A binder for this site on a bacterial sporulation protein faces a mixed surface: short strands and loops where aliphatic and aromatic side chains lie among charged ones and exposed backbone. The problem is to cover the nonpolar patches while giving the polar groups suitable partners. All structures here are predictions, and every effect on binding is judged from how a modelled interface scores, not from an experiment.

The target sequence is: MNNCFTQTVSEICGLEATTLITGYKYSVYNGHAVVVEGHKGIAVYNDCNVCFSLKKGKLAVKGSSLSVRCLEKDFAVIVGNIASVAVDNG

The starting binder is a nanobody: QVQLQESGGGLVQAGGSLRLSCAASGGSISRYTIAWFRQAPGKAREFAAGIYPSSGSTDYEDSVKGRFTISRDNAKNTMYLQMNSLKPEDTAVYYCAAFRAGPGDDDYSGPNDDYWGKGTQVTVSS

In silico complex, binder last:
Amino acid sequence: MNNCFTQTVSEICGLEATTLITGYKYSVYNGHAVVVEGHKGIAVYNDCNVCFSLKKGKLAVKGSSLSVRCLEKDFAVIVGNIASVAVDNG
Amino acid sequence: QVQLQESGGGLVQAGGSLRLSCAASGGSISRYTIAWFRQAPGKAREFAAGIYPSSGSTDYEDSVKGRFTISRDNAKNTMYLQMNSLKPEDTAVYYCAAFRAGPGDDDYSGPNDDYWGKGTQVTVSS
């Protein structure tokens, strides 16, 4: 069930499924955890800012007492007090 | 609990090479994502190279691609960073870090889920 909406968005937006698969997404849980999928590597890490490279741009998780609970090639979990999650294209 | 210790830093002339080692104790690093971060004078600690456990895939910061090679030897519980064609801008304290690659079964402990070495100085003279 991981990508059923990916196919729907591709049909509605006219995007190829390959484009959606190679993209990124993030999910924020109760202001205490962020799950990032499709990142291209961690770039910055401290207790108030965890930043990931994307295919284009960067994704910044900001807050306090942040730590990276899990880091895999295209998947990461950040925990702490989440203040914001933003994508910065440059 | 995993403890990391770096070695191999030092002074080298530009164009030279160094090999950093990161030895782990207190647990196996085979299931961890292992990375080198570096902190140059006046800059934040930034990612340099990483190696993921499941695929063995590697990531490199753009300025070190083609010059640095990360590897791991799970039998020795050690990670390496081979640094070739060194430039003065590579001068930094290099930190070894280990991150969980998935939910730990019984290894969740403390407020931090990552492990860091104390760092090793690399100085590249022109």

Numbering is sequential along each chain, with no antibody scheme. Each mutant is built on the baseline, the best design so far, and compared with it. All substitutions are in the binder.

The first mutant changes P to A at position 53 in CDR2 and R to P at position 100 in CDR3. P53 has no steady target contact, while R100 makes a backbone-to-backbone hydrogen bond with target L71. The pair is computed to be favorable and becomes the baseline. P100 keeps that bond and rests against target R69, and A53 grazes target E72. Binder S54 gains hydrogen bonds to E72, and binder R45 pairs backbones with target Y45, although binder S57 loses its packing with target K73. Proline may stiffen the loop while removing a positive charge near R69, but either substitution could be responsible.

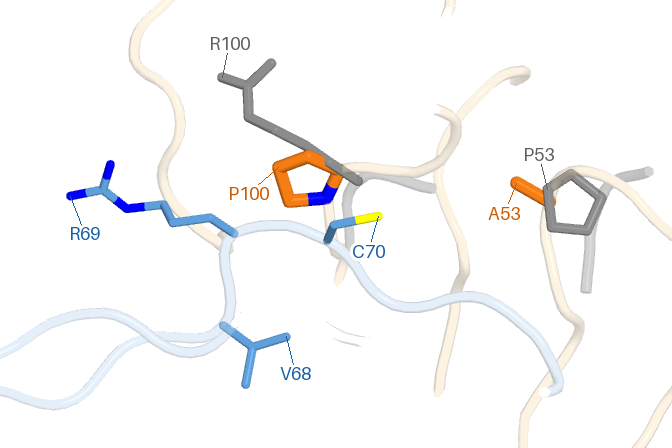
R to P at position 100 and P to A at position 53 near target V68, R69 and C70, with old side chains gray, new ones orange and target residues blue. Each close-up shows one of several predicted models, with close polar atoms joined by dashes; a bond that most other predictions lack is treated as absent in the text.

Next come T to S at position 33 in CDR1 and F to I at position 99 in CDR3. T33 touches target L71 and hydrogen-bonds to its backbone, and F99 lies against target V68 and L71. The computed effect is favorable, so both are carried forward. S33 keeps only the hydrogen bond, I99 reaches target Y45 as well as V68 and L71, and binder Y52 now meets L71. A branched aliphatic side chain may fit this hydrophobic patch well enough to offset contacts lost elsewhere, with target E72 and V68.

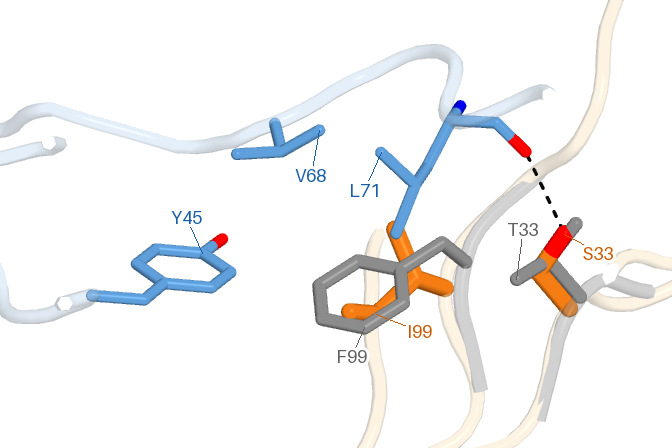
F to I at position 99 and T to S at position 33, with target Y45, V68 and L71.

Y to N at position 52 is paired with N to H at position 112. Y52, in CDR2, covers target L71, E72 and K73, and the backbone of N112, in CDR3, hydrogen-bonds to target R69. This mutant is computed to be strongly unfavorable, with no reliable binding geometry. Asparagine probably cannot replace the ring's broad surface, though the histidine may contribute.

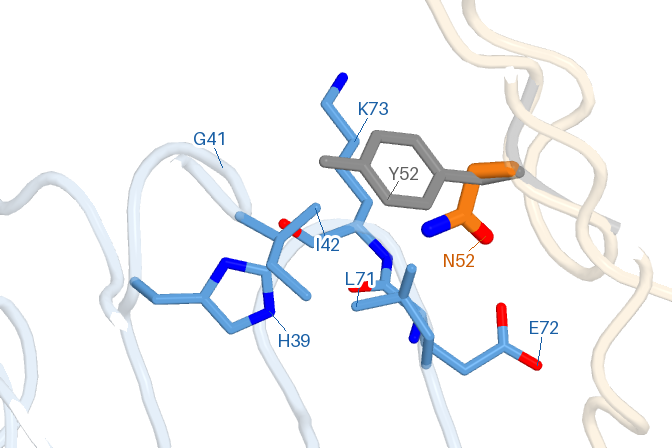
Y to N at position 52, overlaid on the baseline pose near target L71, E72 and K73.

Another mutant combines Y to R at position 52, D to E at position 105 and D to Y at position 113. Y52 spans target L71 to K73, D105 has no steady contact, and D113 forms a salt bridge with target R69. Together they are computed to be highly unfavorable, and the binder cannot be placed with confidence. Losing the ring and losing the charge pair are both plausible causes.

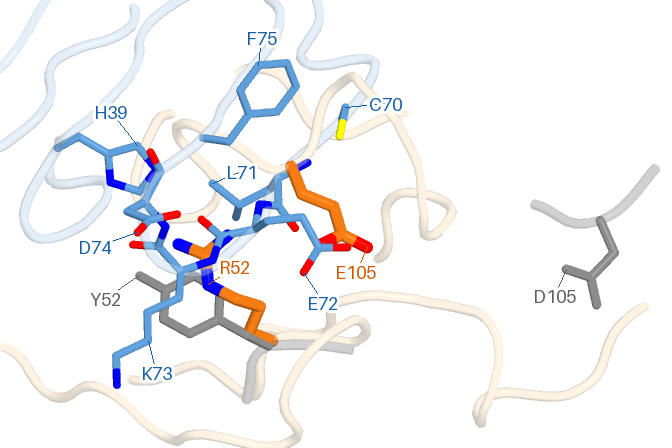
Y to R at position 52 and D to E at position 105, overlaid on the baseline pose with target C70 to F75.

D to Y at position 113 returns alongside S to R at position 57. D113 supplies the salt bridge, whereas S57 only brushes target K73. The computed result is very unfavorable, and the pose is uncertain. Y52 is intact here, which casts suspicion on the missing carboxylate, but an arginine near K73 could also be repelled.

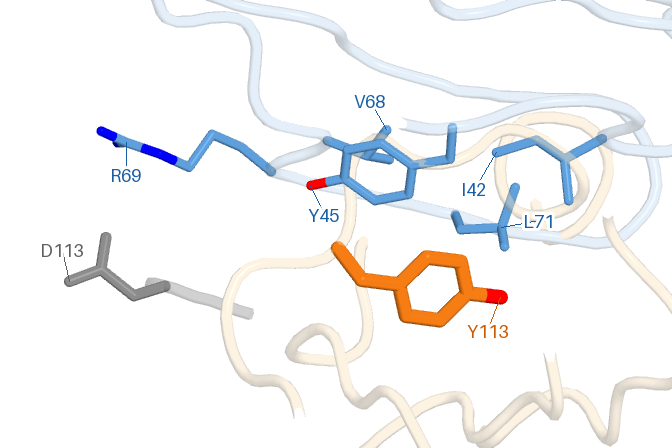
D to Y at position 113, overlaid on the baseline pose near target Y45, V68 and R69.

Now consider S to A at position 33, Y to R at position 52 and P to Y at position 100. All the original residues engage target L71, S33 and P100 by hydrogen bonds and Y52 by packing. The combination is computed to be strongly unfavorable, leaving no trustworthy complex. Removing a hydroxyl, a ring and a loop constraint together may undermine the hold on L71.

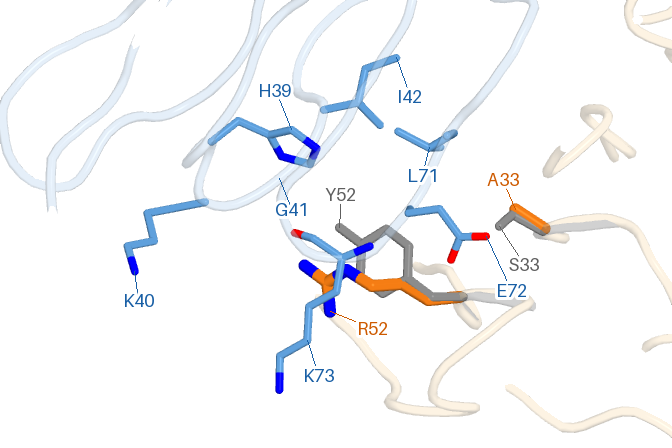
Y to R at position 52 and S to A at position 33, overlaid on the baseline pose near target L71, E72 and K73.

The next substitutions are S to N at position 54, S to W at position 55 and P to F at position 111. S54 hydrogen-bonds to target E72, while S55 and P111 lightly touch target K73 and R69, respectively. Their computed effect is severely unfavorable, and no dependable pose emerges. The large rings may crowd the rim of the interface.

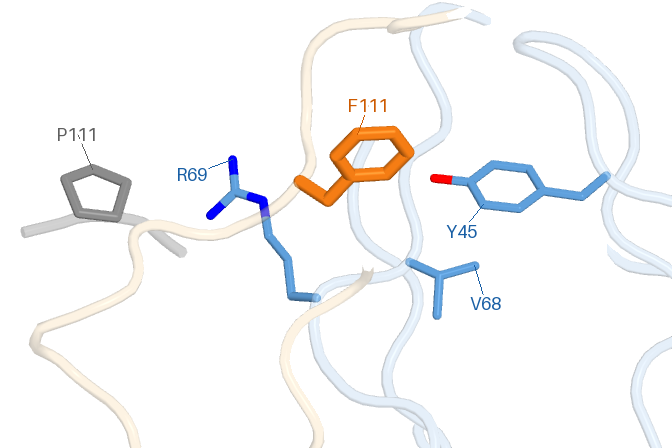
P to F at position 111, overlaid on the baseline pose near target Y45, V68 and R69.

S to N at position 54 is then combined with S to L at position 55, replacing the same partners of target E72 and K73. This pair is computed to be unfavorable. N54 merely skims E72, and L55 finds no steady contact, so the lost hydrogen bond is a likely cost. Since a pose survives, N54 alone probably does not explain the previous mutant's larger drop.

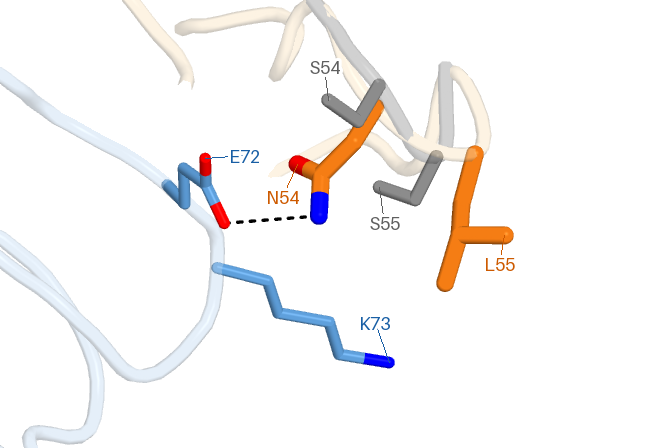
S to N at position 54 and S to L at position 55, with target E72 and K73.

A further mutant takes S to T at position 33, A to R at position 53 and G to Y at position 102. S33 bonds to the backbone of target L71, A53 has no steady contact, and G102, in CDR3, grazes target C70. The set is computed to be favorable and becomes the baseline. T33 keeps the bond and restores packing against L71. Around target E72, the backbones of binder Y102 and S54 form hydrogen bonds, binder A101 settles in, and R53 makes slight contact. The gain may come from better enclosure of this carboxylate, with a positive charge nearby, but no substitution is isolated.

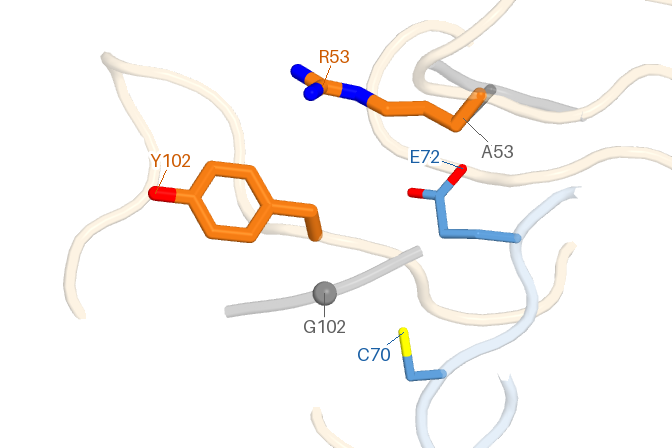
G to Y at position 102 and A to R at position 53, with target C70 and E72.

Y to R at position 52 is next tested with S to D at position 55. Y52 lies across target L71 to K73, and S55 brushes E72 and K73. The outcome is computed to be strongly unfavorable, with the binder's placement unresolved. Arginine may be a poor stand-in for a flat ring beside a lysine, and aspartate may repel E72.

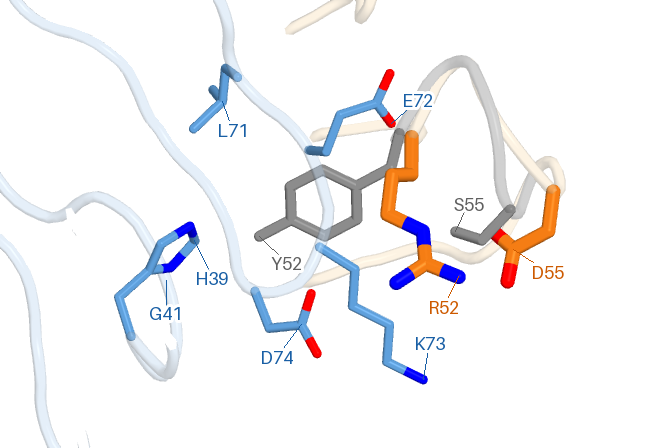
Y to R at position 52 and S to D at position 55, overlaid on the baseline pose near target L71 to D74.

T to D at position 33 accompanies N to L at position 112. T33 touches and hydrogen-bonds to target L71, and the N112 backbone bonds to target R69. Computation rates the pair as highly unfavorable and yields no credible pose. Burying a charge against leucine would be costly, although L112 could also disturb CDR3.

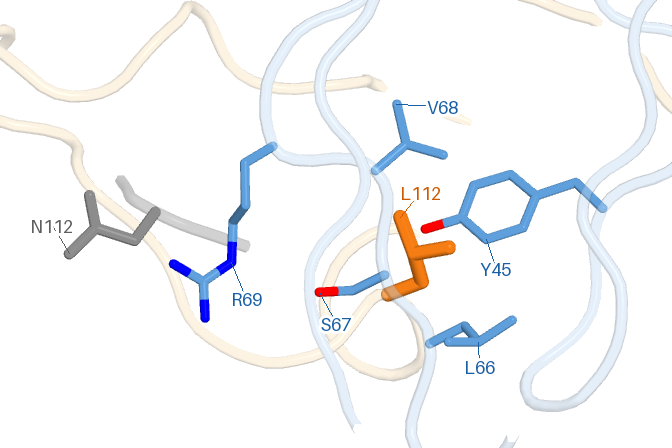
N to L at position 112, overlaid on the baseline pose near target Y45 and L66 to R69.

The following mutant has T to I at position 33 and I to L at position 99. T33 offers its hydroxyl to the backbone of target L71, and I99 fills the patch of target Y45, V68 and L71. These substitutions are computed to be very unfavorable, and the docking is unreliable. Isoleucine cannot make the side-chain hydrogen bond, and leucine branches differently, so either could spoil the fit.

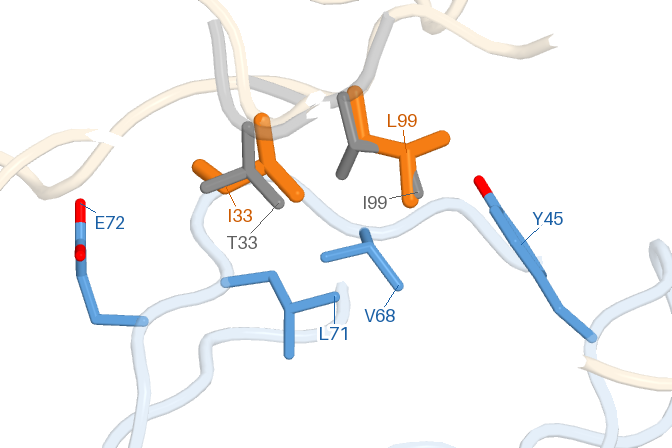
I to L at position 99 and T to I at position 33, with target Y45, V68, L71 and E72.

D to N at position 59, N to R at position 112 and D to F at position 114 come together. D59 in CDR2 skims target K40 and G41, N112 bonds to target R69, and D114 in CDR3 both touches and hydrogen-bonds to target Y45. The computed effect is unfavorable. N59 gains a bond to the K40 backbone, but R112 only grazes R69, and F114 keeps the packing without the bond. Binder R45 also loses its bonds to target Y45, and binder F37 leaves target I42. The polar losses probably outweigh the gain.

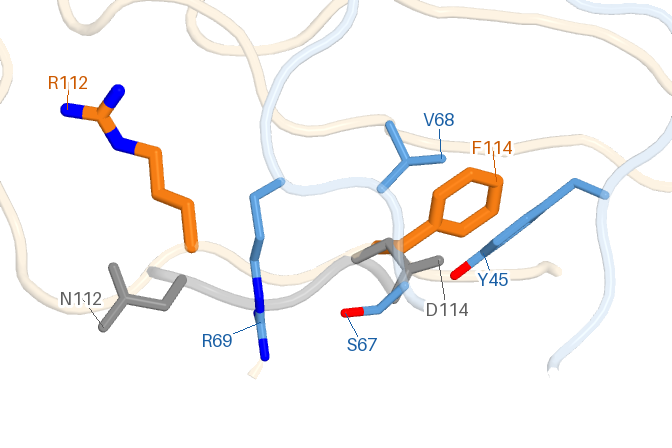
D to F at position 114 and N to R at position 112, with target Y45, S67, V68 and R69.

Y to W at position 52 is joined by Y to Q at position 102. Y52 covers target L71 to K73, and the Y102 backbone bonds to target E72. This mutant is computed to be unfavorable. W52 keeps the old contacts and adds target H39 and G41, and binder S57 bonds to K73, while Q102 only brushes target C70 and E72. The lost E72 bond may be the cost; evidently, extra contacts need not improve a prediction.

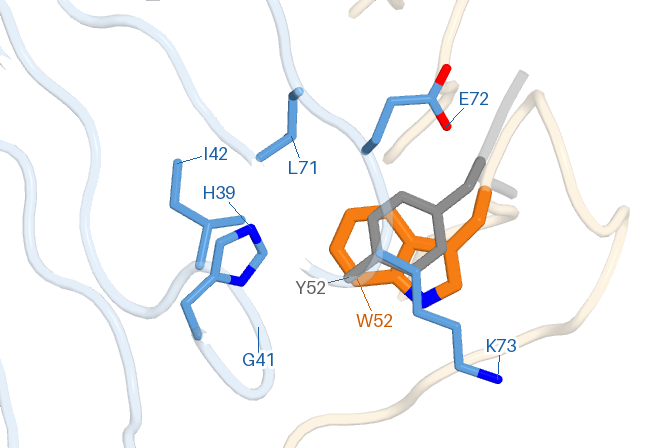
Y to W at position 52, with target H39, G41, I42, L71, E72 and K73.

Y to R at position 52 now goes with I to F at position 99, replacing residues that both lie against target L71. The pair is computed to be strongly unfavorable, with no well-defined complex. Because the starting design accommodates F99, arginine is the likelier culprit.

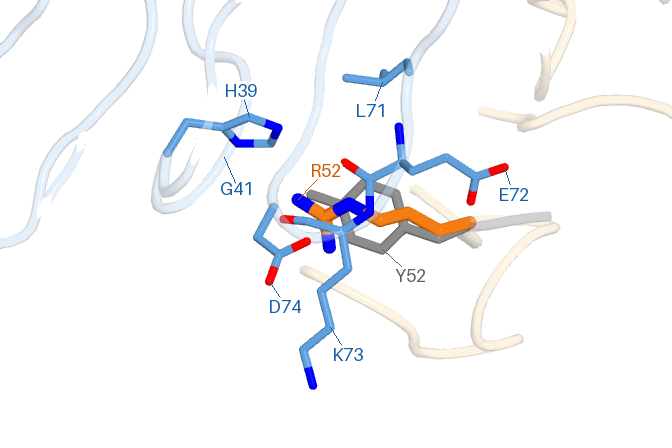
Y to R at position 52, overlaid on the baseline pose near target H39, G41 and L71 to D74.

Another pairing is D to E at position 59 and Y to N at position 102. D59 lightly touches target K40 and G41, and Y102 bonds through its backbone to target E72. The change is computed to be roughly neutral, so the baseline stays. Both new residues reproduce the old contacts, suggesting that the backbone bond at position 102 matters more than the ring.

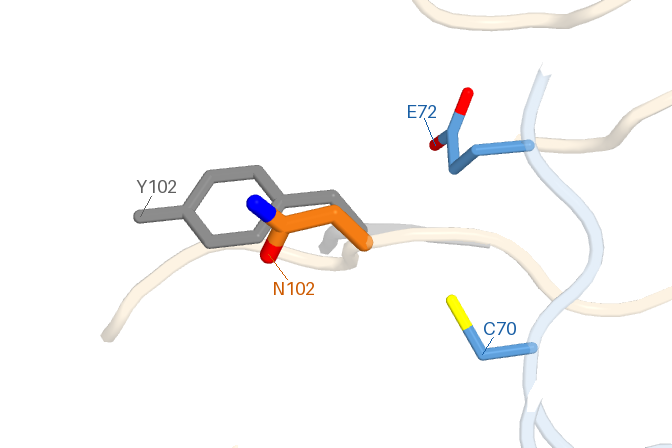
Y to N at position 102, with target C70 and E72.

Y to F at position 52, S to T at position 55 and I to L at position 99 form the next mutant. Y52 and S55 face target E72 and K73, while Y52 and I99 share target L71. The computed outcome is strongly unfavorable. The binder adopts a different pose, with F52 against target N46 and D47, L99 against target I42 and Y45, and T55 without steady contact. The contacts do not reveal which substitution drives the shift.

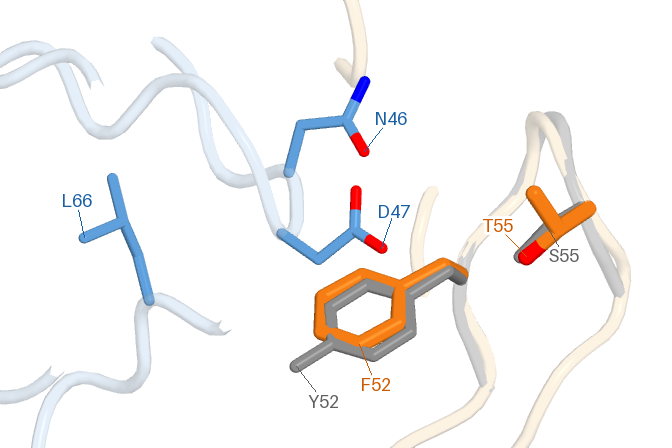
Y to F at position 52 and S to T at position 55, with the baseline binder overlaid on the mutant pose near target N46, D47 and L66.

The best design overall carries four net substitutions: P to R at position 53, F to I at position 99, R to P at position 100 and G to Y at position 102. It is computed to be far more favorable than the start, with a confidently predicted interface.

Its sequence is: QVQLQESGGGLVQAGGSLRLSCAASGGSISRYTIAWFRQAPGKAREFAAGIYRSSGSTDYEDSVKGRFTISRDNAKNTMYLQMNSLKPEDTAVYYCAAIPAYPGDDDYSGPNDDYWGKGTQVTVSS

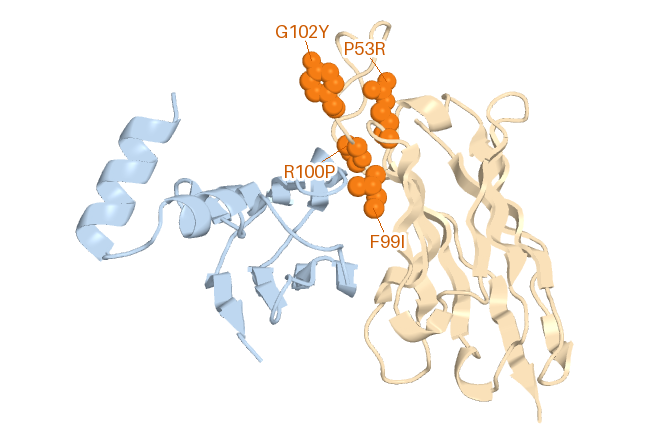
The whole final complex, with the target pale blue, the binder pale orange and side chains that differ from the start as orange spheres.

The predictions favor a binder that covers target Y45, V68 and L71 with hydrophobic side chains and satisfies the polar groups around them. That means isoleucine at binder position 99, tyrosine at 52, and a small hydroxyl residue at 33 to bond to the L71 backbone, with P100 pairing along the same strand. Framework F37, F47 and W116 cover target I42, A43 and Y45 between them, and binder R45 adds backbone pairing. At the edges, the favored partners are D113 and the N112 backbone for target R69, D114 for target Y45, and S54 and the backbone at 102 for target E72. Positions 59 and 102 appear to tolerate some variation.

The predictions disfavor mutants with arginine or asparagine at 52, leucine at 99, no hydroxyl at 33, bulky residues at 55, or aromatic rings in place of the aspartates at 113 and 114. Every mutant carries several substitutions, so these preferences remain inferences, best supported where a pattern recurs, as with arginine at position 52.